The target was a carph-isopro domain-containing protein from Hyphomicrobiales.

Target sequence: MDTVSDIFDALNGPAAIARALDVKPSTASEMKRRGAIPGEYWAQLVEHARSVGCEEISYELIARIHAKAKGRLPPSMMAEEMSA

Starting nanobody, numbered sequentially along the chain: DVQLVESGGGLVQAGGSLRVSCAASGRTSDISAMGWFRQAPGKEREFVAAIILSIGNTYYADSVKGRFTISRDSAKNTVYLQMNSLKPEDTAVYYCAAREPGSGGPLSDLDAYQYWGQGTQVTVSS

Backbone model:
């Protein structure tokens, strides 16, 4: 599992994720289109994945996918890591 | 047009258990999720747990995970918070909250909730 789109496919698409995060369908579709899930939703996403037996979707996996999508460490990404 | 009433608070010894309830009335079809928040004296109100009513998914603050369970009745008009292995730091006023569909933001964001109960006091003695 290498992309945000792979997460969406594993969890049965944008409509199912919209229900799981309690957001509008358009919000979930935009996450998929942009290949980015805002960090504020990661806890809900992990809990949903566990509830449907998809335990490979963890915080570590989501973070790795987002880091890989960047391909490089931009200054803002480096600043976030330093402040943690 | 949605009213939330908490009940079941009280005094309990550390290590004990307590169940609080939240009954929703009014336009309950306008609610997509319900949650519990708590406020200890001198502290800000903080997220405890939430449930998405349509699918039954639950979410918990890290501080209560494994000890607290949020649930609902079959009519989806009442939610419960079962609190086990209680600690003195769990002492707070517990508030029930509800939000409408499309409110946006994560379930842990108290600004995403439009309806609030009056709160019920839970006191955990050492």
């Amino acid at each position: 599992m290498d992309t945000v789109s792979d997460i969406f496919d594993a969890l049965n698409g944008p409509a199912a994720i919209a229900r799981a995060l309690d957001v509008k369908p358009s919000t979930a579709s935009e996450m998929k289109r942009r290949g980015a899930i805002p960090g504020e939703y990661w806890a809900q996403l992990v809990e949903h994945a566990r509830s449907v037996g998809c335990e490979e979707i963890s915080y570590e996996l989501i973070a790795r996918i987002h880091a890989k999508a960047k391909g490089r460490l931009p200054p803002s990404m480096m600043a976030e890591e330093m402040s943690a | 047009d949605v009213q939330l009433v908490e009940s079941g608070g009280g005094l309990v010894q550390a290590g004990g258990s307590l169940r609080v309830s939240c009954a929703a009335s009014g336009r309950t079809s306008d609610i997509s999720a319900m949650g519990w928040f708590r406020q200890a004296p001198g502290k800000e109100r903080e997220f405890v747990a939430a449930i998405i009513l349509s699918i039954g998914n639950t979410y918990y603050a890290d501080s209560v995970k494994g000890r607290f369970t949020i649930s609902r009745d079959s009519a989806k008009n009442t939610v419960y918070l079962q609190m086990n292995s209680l600690k003195p730091e769990d002492t707070a006023v517990y508030y029930c909250a509800a939000r409408e569909p499309g409110s946006g933001g994560p379930l842990s964001d108290l600004d995403a909730y439009q309806y609030w109960g009056q709160g019920t006091q839970v006191t955990v003695s050492s």

All structures and binding outcomes here were predicted by computation, and none was measured in an experiment.

## Candidate 1: S32T and G105Y

The binder received S32T in CDR1 and G105Y in CDR3, and it ranked far worse than the starting design. S32 had formed a hydrogen bond to target D22, and the backbone of G105 another to target Y41. Threonine keeps a hydroxyl, whereas tyrosine puts a large ring where there was no side chain. Crowding was therefore plausible, but the candidate could not be placed reliably on the target, and neither swap was isolated. Both were dropped.

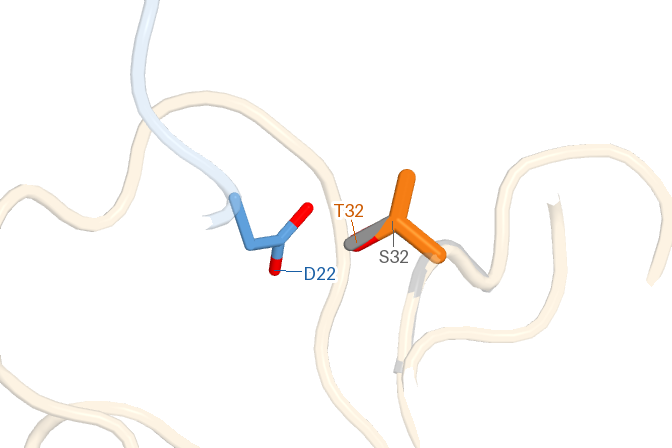
S32T near target D22, overlaid on the earlier pose, with the old side chain gray, the new one orange and the target blue. In every panel, a dashed line is a polar contact in that particular model; the discussion ignores those that don't recur across predictions.

## Candidate 2: A33S and I52S

With A33S in CDR1 and I52S in CDR2, the modelled interface deteriorated sharply. Binder A33 had only grazed target D22, while I52 had rested against target A20 and D22. A small, polar serine at 52 may have left that surface uncovered, although no dependable pose emerged to show it. The starting design stayed in place.

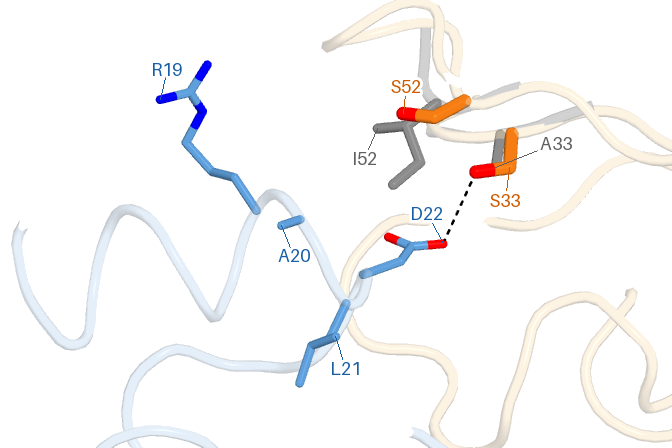
I52S and A33S with target R19, A20, L21 and D22.

## Candidate 3: A33S and I52L

Pairing A33S with I52L gave a candidate that ranked worse than the start, and it was set aside. Its position on the target was again uncertain. The loss was smaller than in candidate 2, which differed only at binder position 52. This suggested that a bulky hydrophobic side chain suited the surface at target A20 and D22 better than serine did.

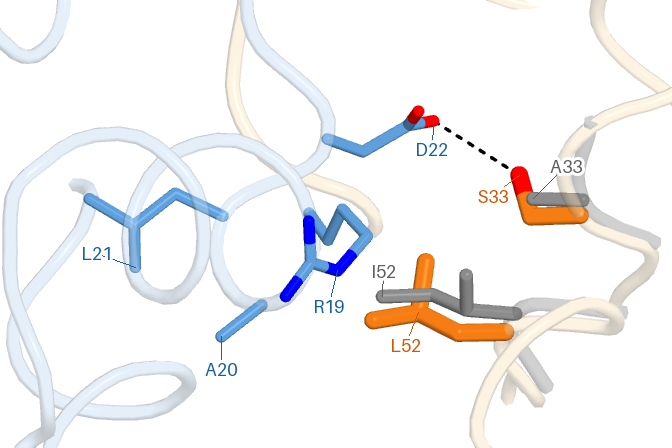
I52L and A33S beside target R19, A20, L21 and D22.

## Candidate 4: A33K and Y59M

A33K in CDR1 and Y59M in CDR2 made the binder rank far worse. Its Y59 had lain against target A43, Q44 and E47, and a flexible methionine may have been a poor substitute for that flat ring. Lysine at 33 could in principle pair with target D22, but might have been too long for the space. No trustworthy pose was available to test either idea, and neither swap was kept.

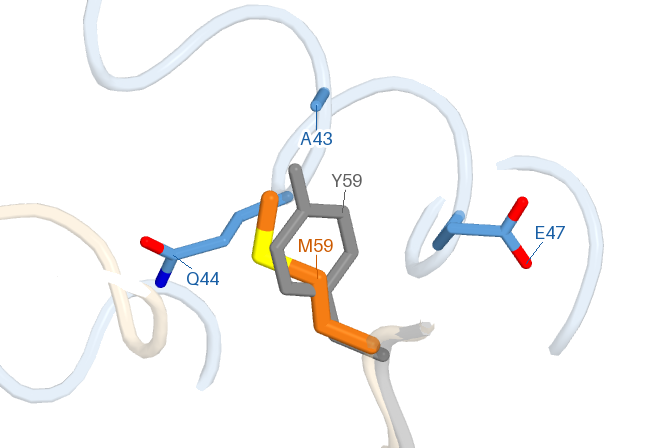
Y59M overlaid on the earlier pose, with target A43, Q44 and E47.

## Candidate 5: S108Y

The single CDR3 swap S108Y improved the modelled interface. Serine had made no consistent contact with the target, whereas the longer tyrosine just reached target E40. Elsewhere, binder Y59 gained a hydrogen bond to the backbone of target A20 and lost its contact with A43. The gain belonged to this swap, though it may have come partly through that adjustment, since the ring's own contact was so light. This became the best design so far.

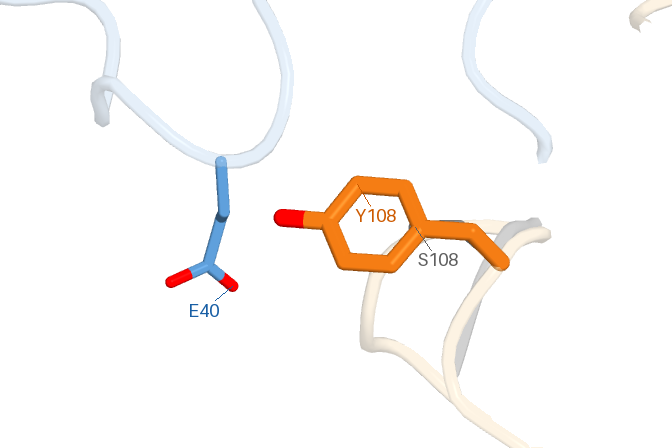
S108Y next to target E40.

## Candidate 6: G105V and L107F

Two CDR3 swaps, G105V and L107F, ranked far worse than the best design so far and were discarded. The backbones of binder G105 and L107 had hydrogen-bonded to target Y41 and Q44, respectively, and L107 had also leaned on Q44. Such bonds require the loop to lie close to the target. A branched valine or a broad phenylalanine may have prevented that, but the prediction gave no clear arrangement.

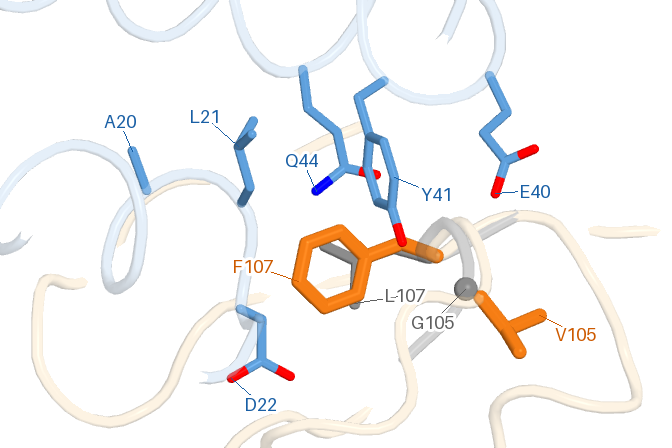
L107F and G105V overlaid on the earlier pose, with target residues including D22, E40, Y41 and Q44.

## Candidate 7: G102K and P106F

The modelled interface deteriorated greatly when CDR3 took G102K and P106F. Binder G102 had brushed target K24, and P106 had sat against target E40. Lysine would bring a positive charge near another, while replacing proline would loosen the backbone and add bulk. Either could explain why the candidate found no convincing placement, and both were left behind.

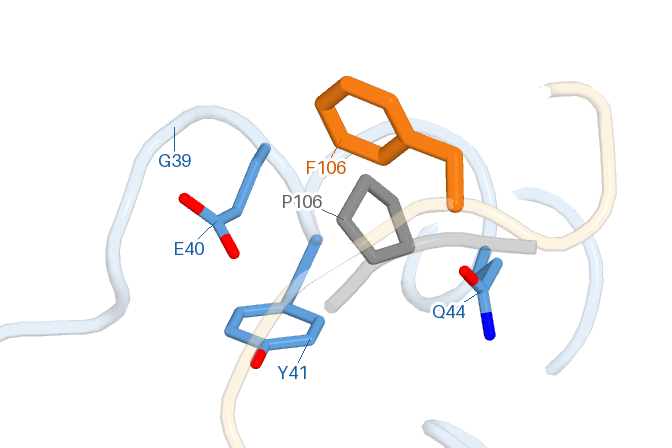
P106F with target G39, E40, Y41 and Q44.

## Candidate 8: Y59H and G105L

Combining Y59H in CDR2 with G105L in CDR3 produced a far worse ranking. Binder Y59 had bonded to the backbone of target A20 and lain along Q44 and E47; the new contacts could not be established. Once more, a large loss accompanied the replacement of G105, hinting that its backbone bond to target Y41 depended on glycine's small size or flexibility. The histidine's share was unknown, and the best design so far was unchanged.

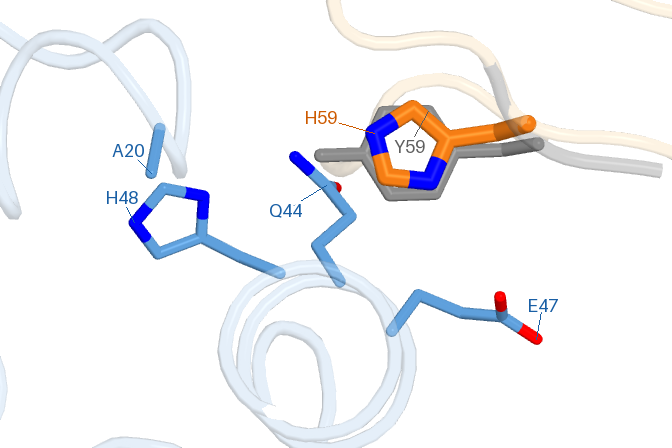
Y59H among target A20, Q44, E47 and H48.

## Candidate 9: G105D and P106S

The adjacent CDR3 swaps G105D and P106S ranked far worse and were not retained. The original pair had met target Y41 and E40, but the new pair yielded no reliable complex. Aspartate may have been repelled by E40, and serine would lack proline's rigidity. Since aromatic, aliphatic and acidic replacements at 105 had all fared badly, a need for glycine was the simplest reading, although each had come with a second swap.

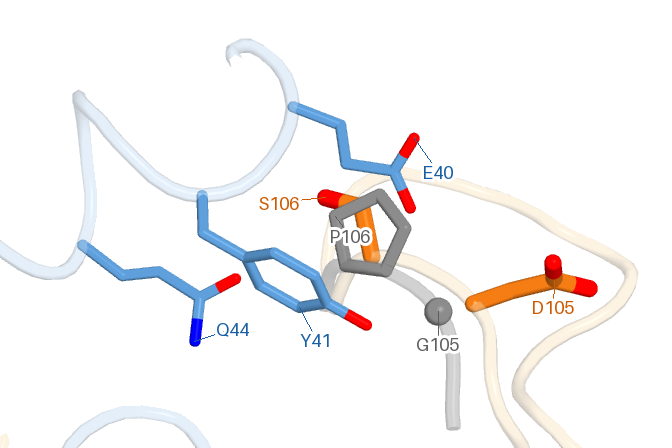
P106S and G105D overlaid on the earlier pose, with target E40, Y41 and Q44.

## Candidate 10: A33S and E100T

With A33S in CDR1 and E100T in CDR3, the modelled interface improved. Where alanine had only skimmed target D22, the serine added a hydrogen bond to it, a natural pairing for a small hydroxyl and an acidic residue. Neither glutamate nor threonine at binder position 100 made lasting contact with the target. The new bond was the visible explanation, though removing a negative charge might also have mattered.

Both swaps were carried forward. The result also suggested that the losses in candidates 2 and 3, which shared A33S, had come from replacing I52.

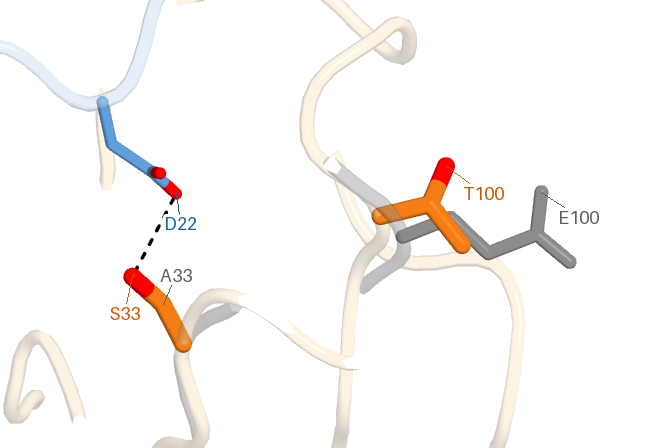
A33S and E100T with target D22.

## Candidate 11: I52L and R99K

Two conservative swaps, I52L in CDR2 and R99K in CDR3, left the binder ranking worse. Leucine still covered target A20 and D22, and lysine preserved both of arginine's links to D22, a salt bridge and a hydrogen bond to its backbone. Binder G102 gained a backbone-to-backbone bond with D22 and P106 settled against target Y41, but G105 lost its bond to Y41. These mixed changes did not clearly explain the decline, and I52 and R99 were retained.

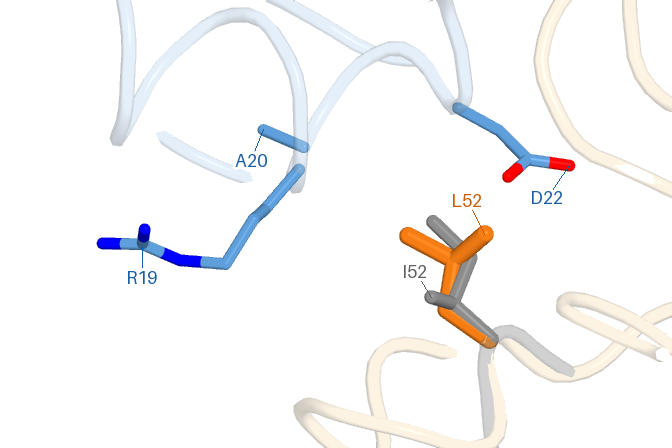
I52L with target R19, A20 and D22, the old binder overlaid on the new pose.

## Candidate 12: S54D, Y59H and D111R

This candidate carried S54D and Y59H in CDR2 with D111R in CDR3, and it ranked better. Binder S54 had lacked a regular partner, whereas the negatively charged D54 formed a salt bridge with R19 on a target helix. H59 stayed against target Q44 and E47 but lacked tyrosine's bond to the A20 backbone. Position 111 had no persistent target contact before or after.

The new charge pair was the likeliest source of the gain, though no swap was tested alone. All three entered the best design so far. The tolerance of H59 here also pointed to G105L as the trouble in candidate 8.

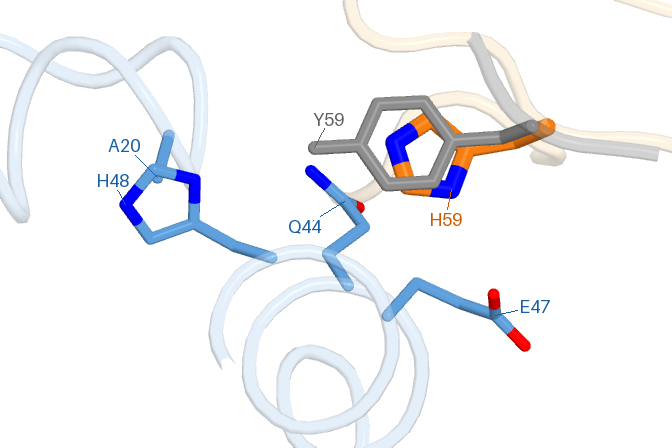
Y59H alongside target A20, Q44, E47 and H48.

## Candidate 13: I55M and R99N

After I55M in CDR2 and R99N in CDR3, the modelled interface deteriorated severely. Binder I55 had rested on target R19, and R99 had held target D22 through a salt bridge and a hydrogen bond. Short, neutral asparagine cannot form that salt bridge, which probably contributed to the lack of a well-defined pose. The methionine's effect could not be separated, and both swaps were rejected.

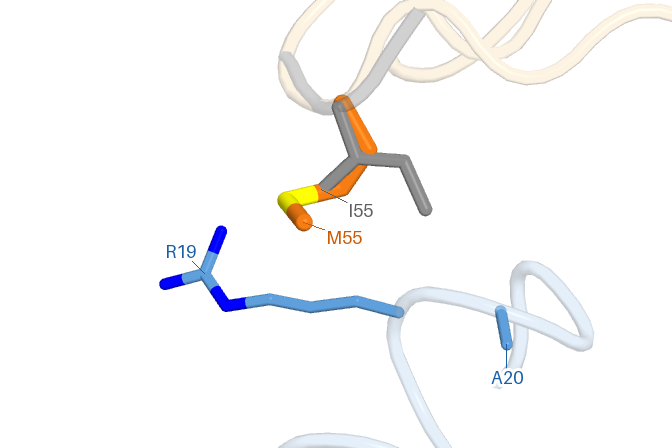
I55M overlaid on the earlier pose, with target R19 and A20.

## Candidate 14: P101I and G102D

The neighbouring CDR3 swaps P101I and G102D improved the modelled interface. Binder P101 had made only glancing contact with the target loop of D22, V23 and K24, whereas isoleucine fitted against that whole stretch. D102 lay against target K24 and formed a salt bridge with it, where glycine had hardly reached. Added nonpolar surface and complementary charge may both have helped, and the latter agreed with the poor showing of the candidate that put lysine at 102. Both swaps were kept.

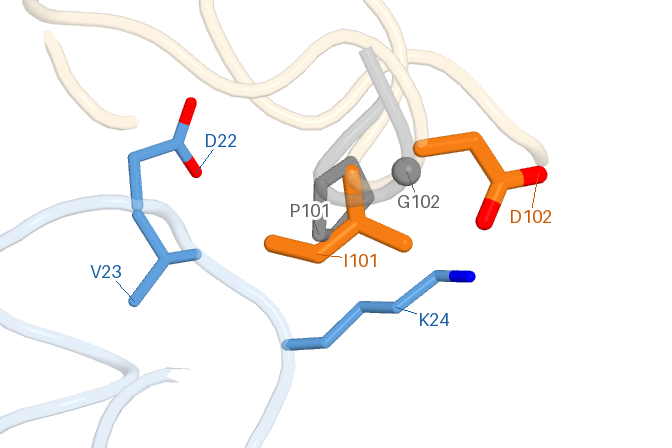
P101I and G102D with target D22, V23 and K24.

## Candidate 15: S33P, T58I and R99G

One swap in each CDR, S33P, T58I and R99G, gave a far worse ranking. Binder S33 and R99 had both bonded to target D22, while T58 had been only at the edge of contact with target E47. Proline removed the hydroxyl and glycine the entire charged side chain, so D22 probably lost important partners. The complex was too uncertain to confirm this, and none of the swaps went forward.

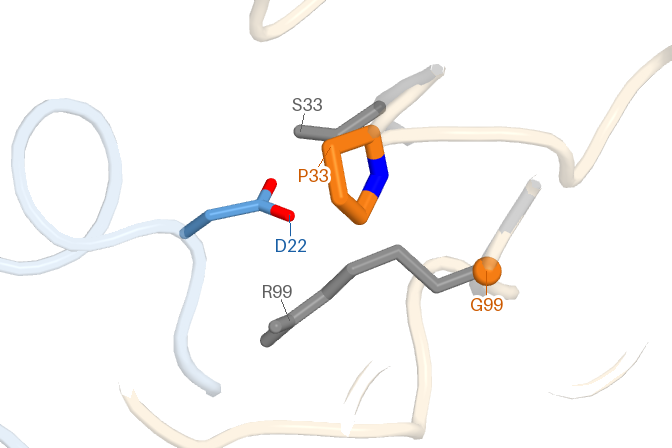
R99G and S33P overlaid on the earlier pose, with target D22.

## Candidate 16: S32Y and R99W

The binder bearing S32Y in CDR1 and R99W in CDR3 ranked far worse. Both original residues had hydrogen-bonded to target D22, and R99 had also balanced its charge. The swaps removed that positive charge, and their large rings may have crowded the site, though no credible pose resulted. Both were dropped.

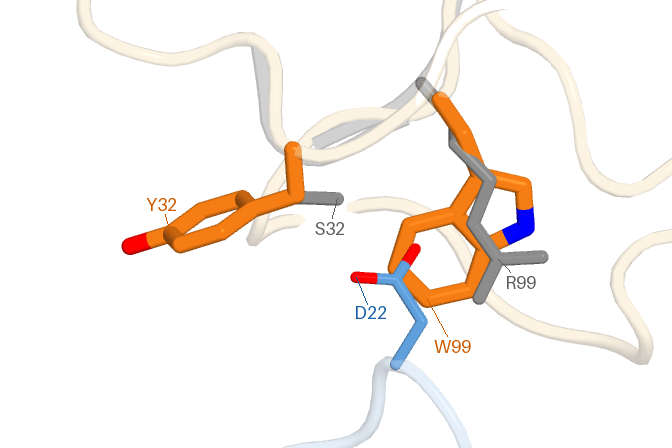
S32Y and R99W overlaid on the earlier pose, with target D22.

## What the predictions favored

Candidate 14 was the best design overall. It carried A33S, S54D, Y59H, E100T, P101I, G102D, S108Y and D111R, ranked far better than the start and had a confidently predicted interface.

Final sequence: DVQLVESGGGLVQAGGSLRVSCAASGRTSDISSMGWFRQAPGKEREFVAAIILDIGNTHYADSVKGRFTISRDSAKNTVYLQMNSLKPEDTAVYYCAARTIDSGGPLYDLRAYQYWGQGTQVTVSS

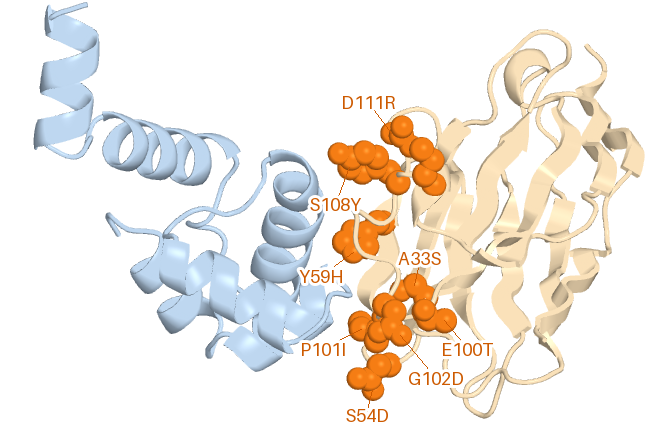
The whole final complex, with the target pale blue, the binder pale orange and the side chains that differ from the start as orange spheres.

The predicted interface centred on target D22. The predictions favored surrounding it with small hydroxyl side chains at binder positions 32 and 33, isoleucine at 52 and arginine at 99. Around this core, they favored acidic residues facing the target's positive charges, D54 for target R19 and D102 for target K24, each beside a hydrophobic neighbour, I55 or I101.

Along the target's helices, the favored binder kept G105, P106 and L107, which supplied backbone bonds to target Y41 and Q44 and close contact with E40. Tyrosine at 108, the only swap to improve the ranking on its own, also lay against E40 in the final model. Binder N57 hydrogen-bonded to target H48, and a ring at 59, either tyrosine or histidine, covered target E47.

The predictions disfavored candidates that added a side chain at binder position 105, replaced P106, L107, I52 or R99, enlarged the residues at 32 or 33 beyond serine, or placed a positive charge opposite target K24. Those swaps all came in combinations, so the case for avoiding them was strongest where losses recurred with several different replacements, as at I52, R99 and G105.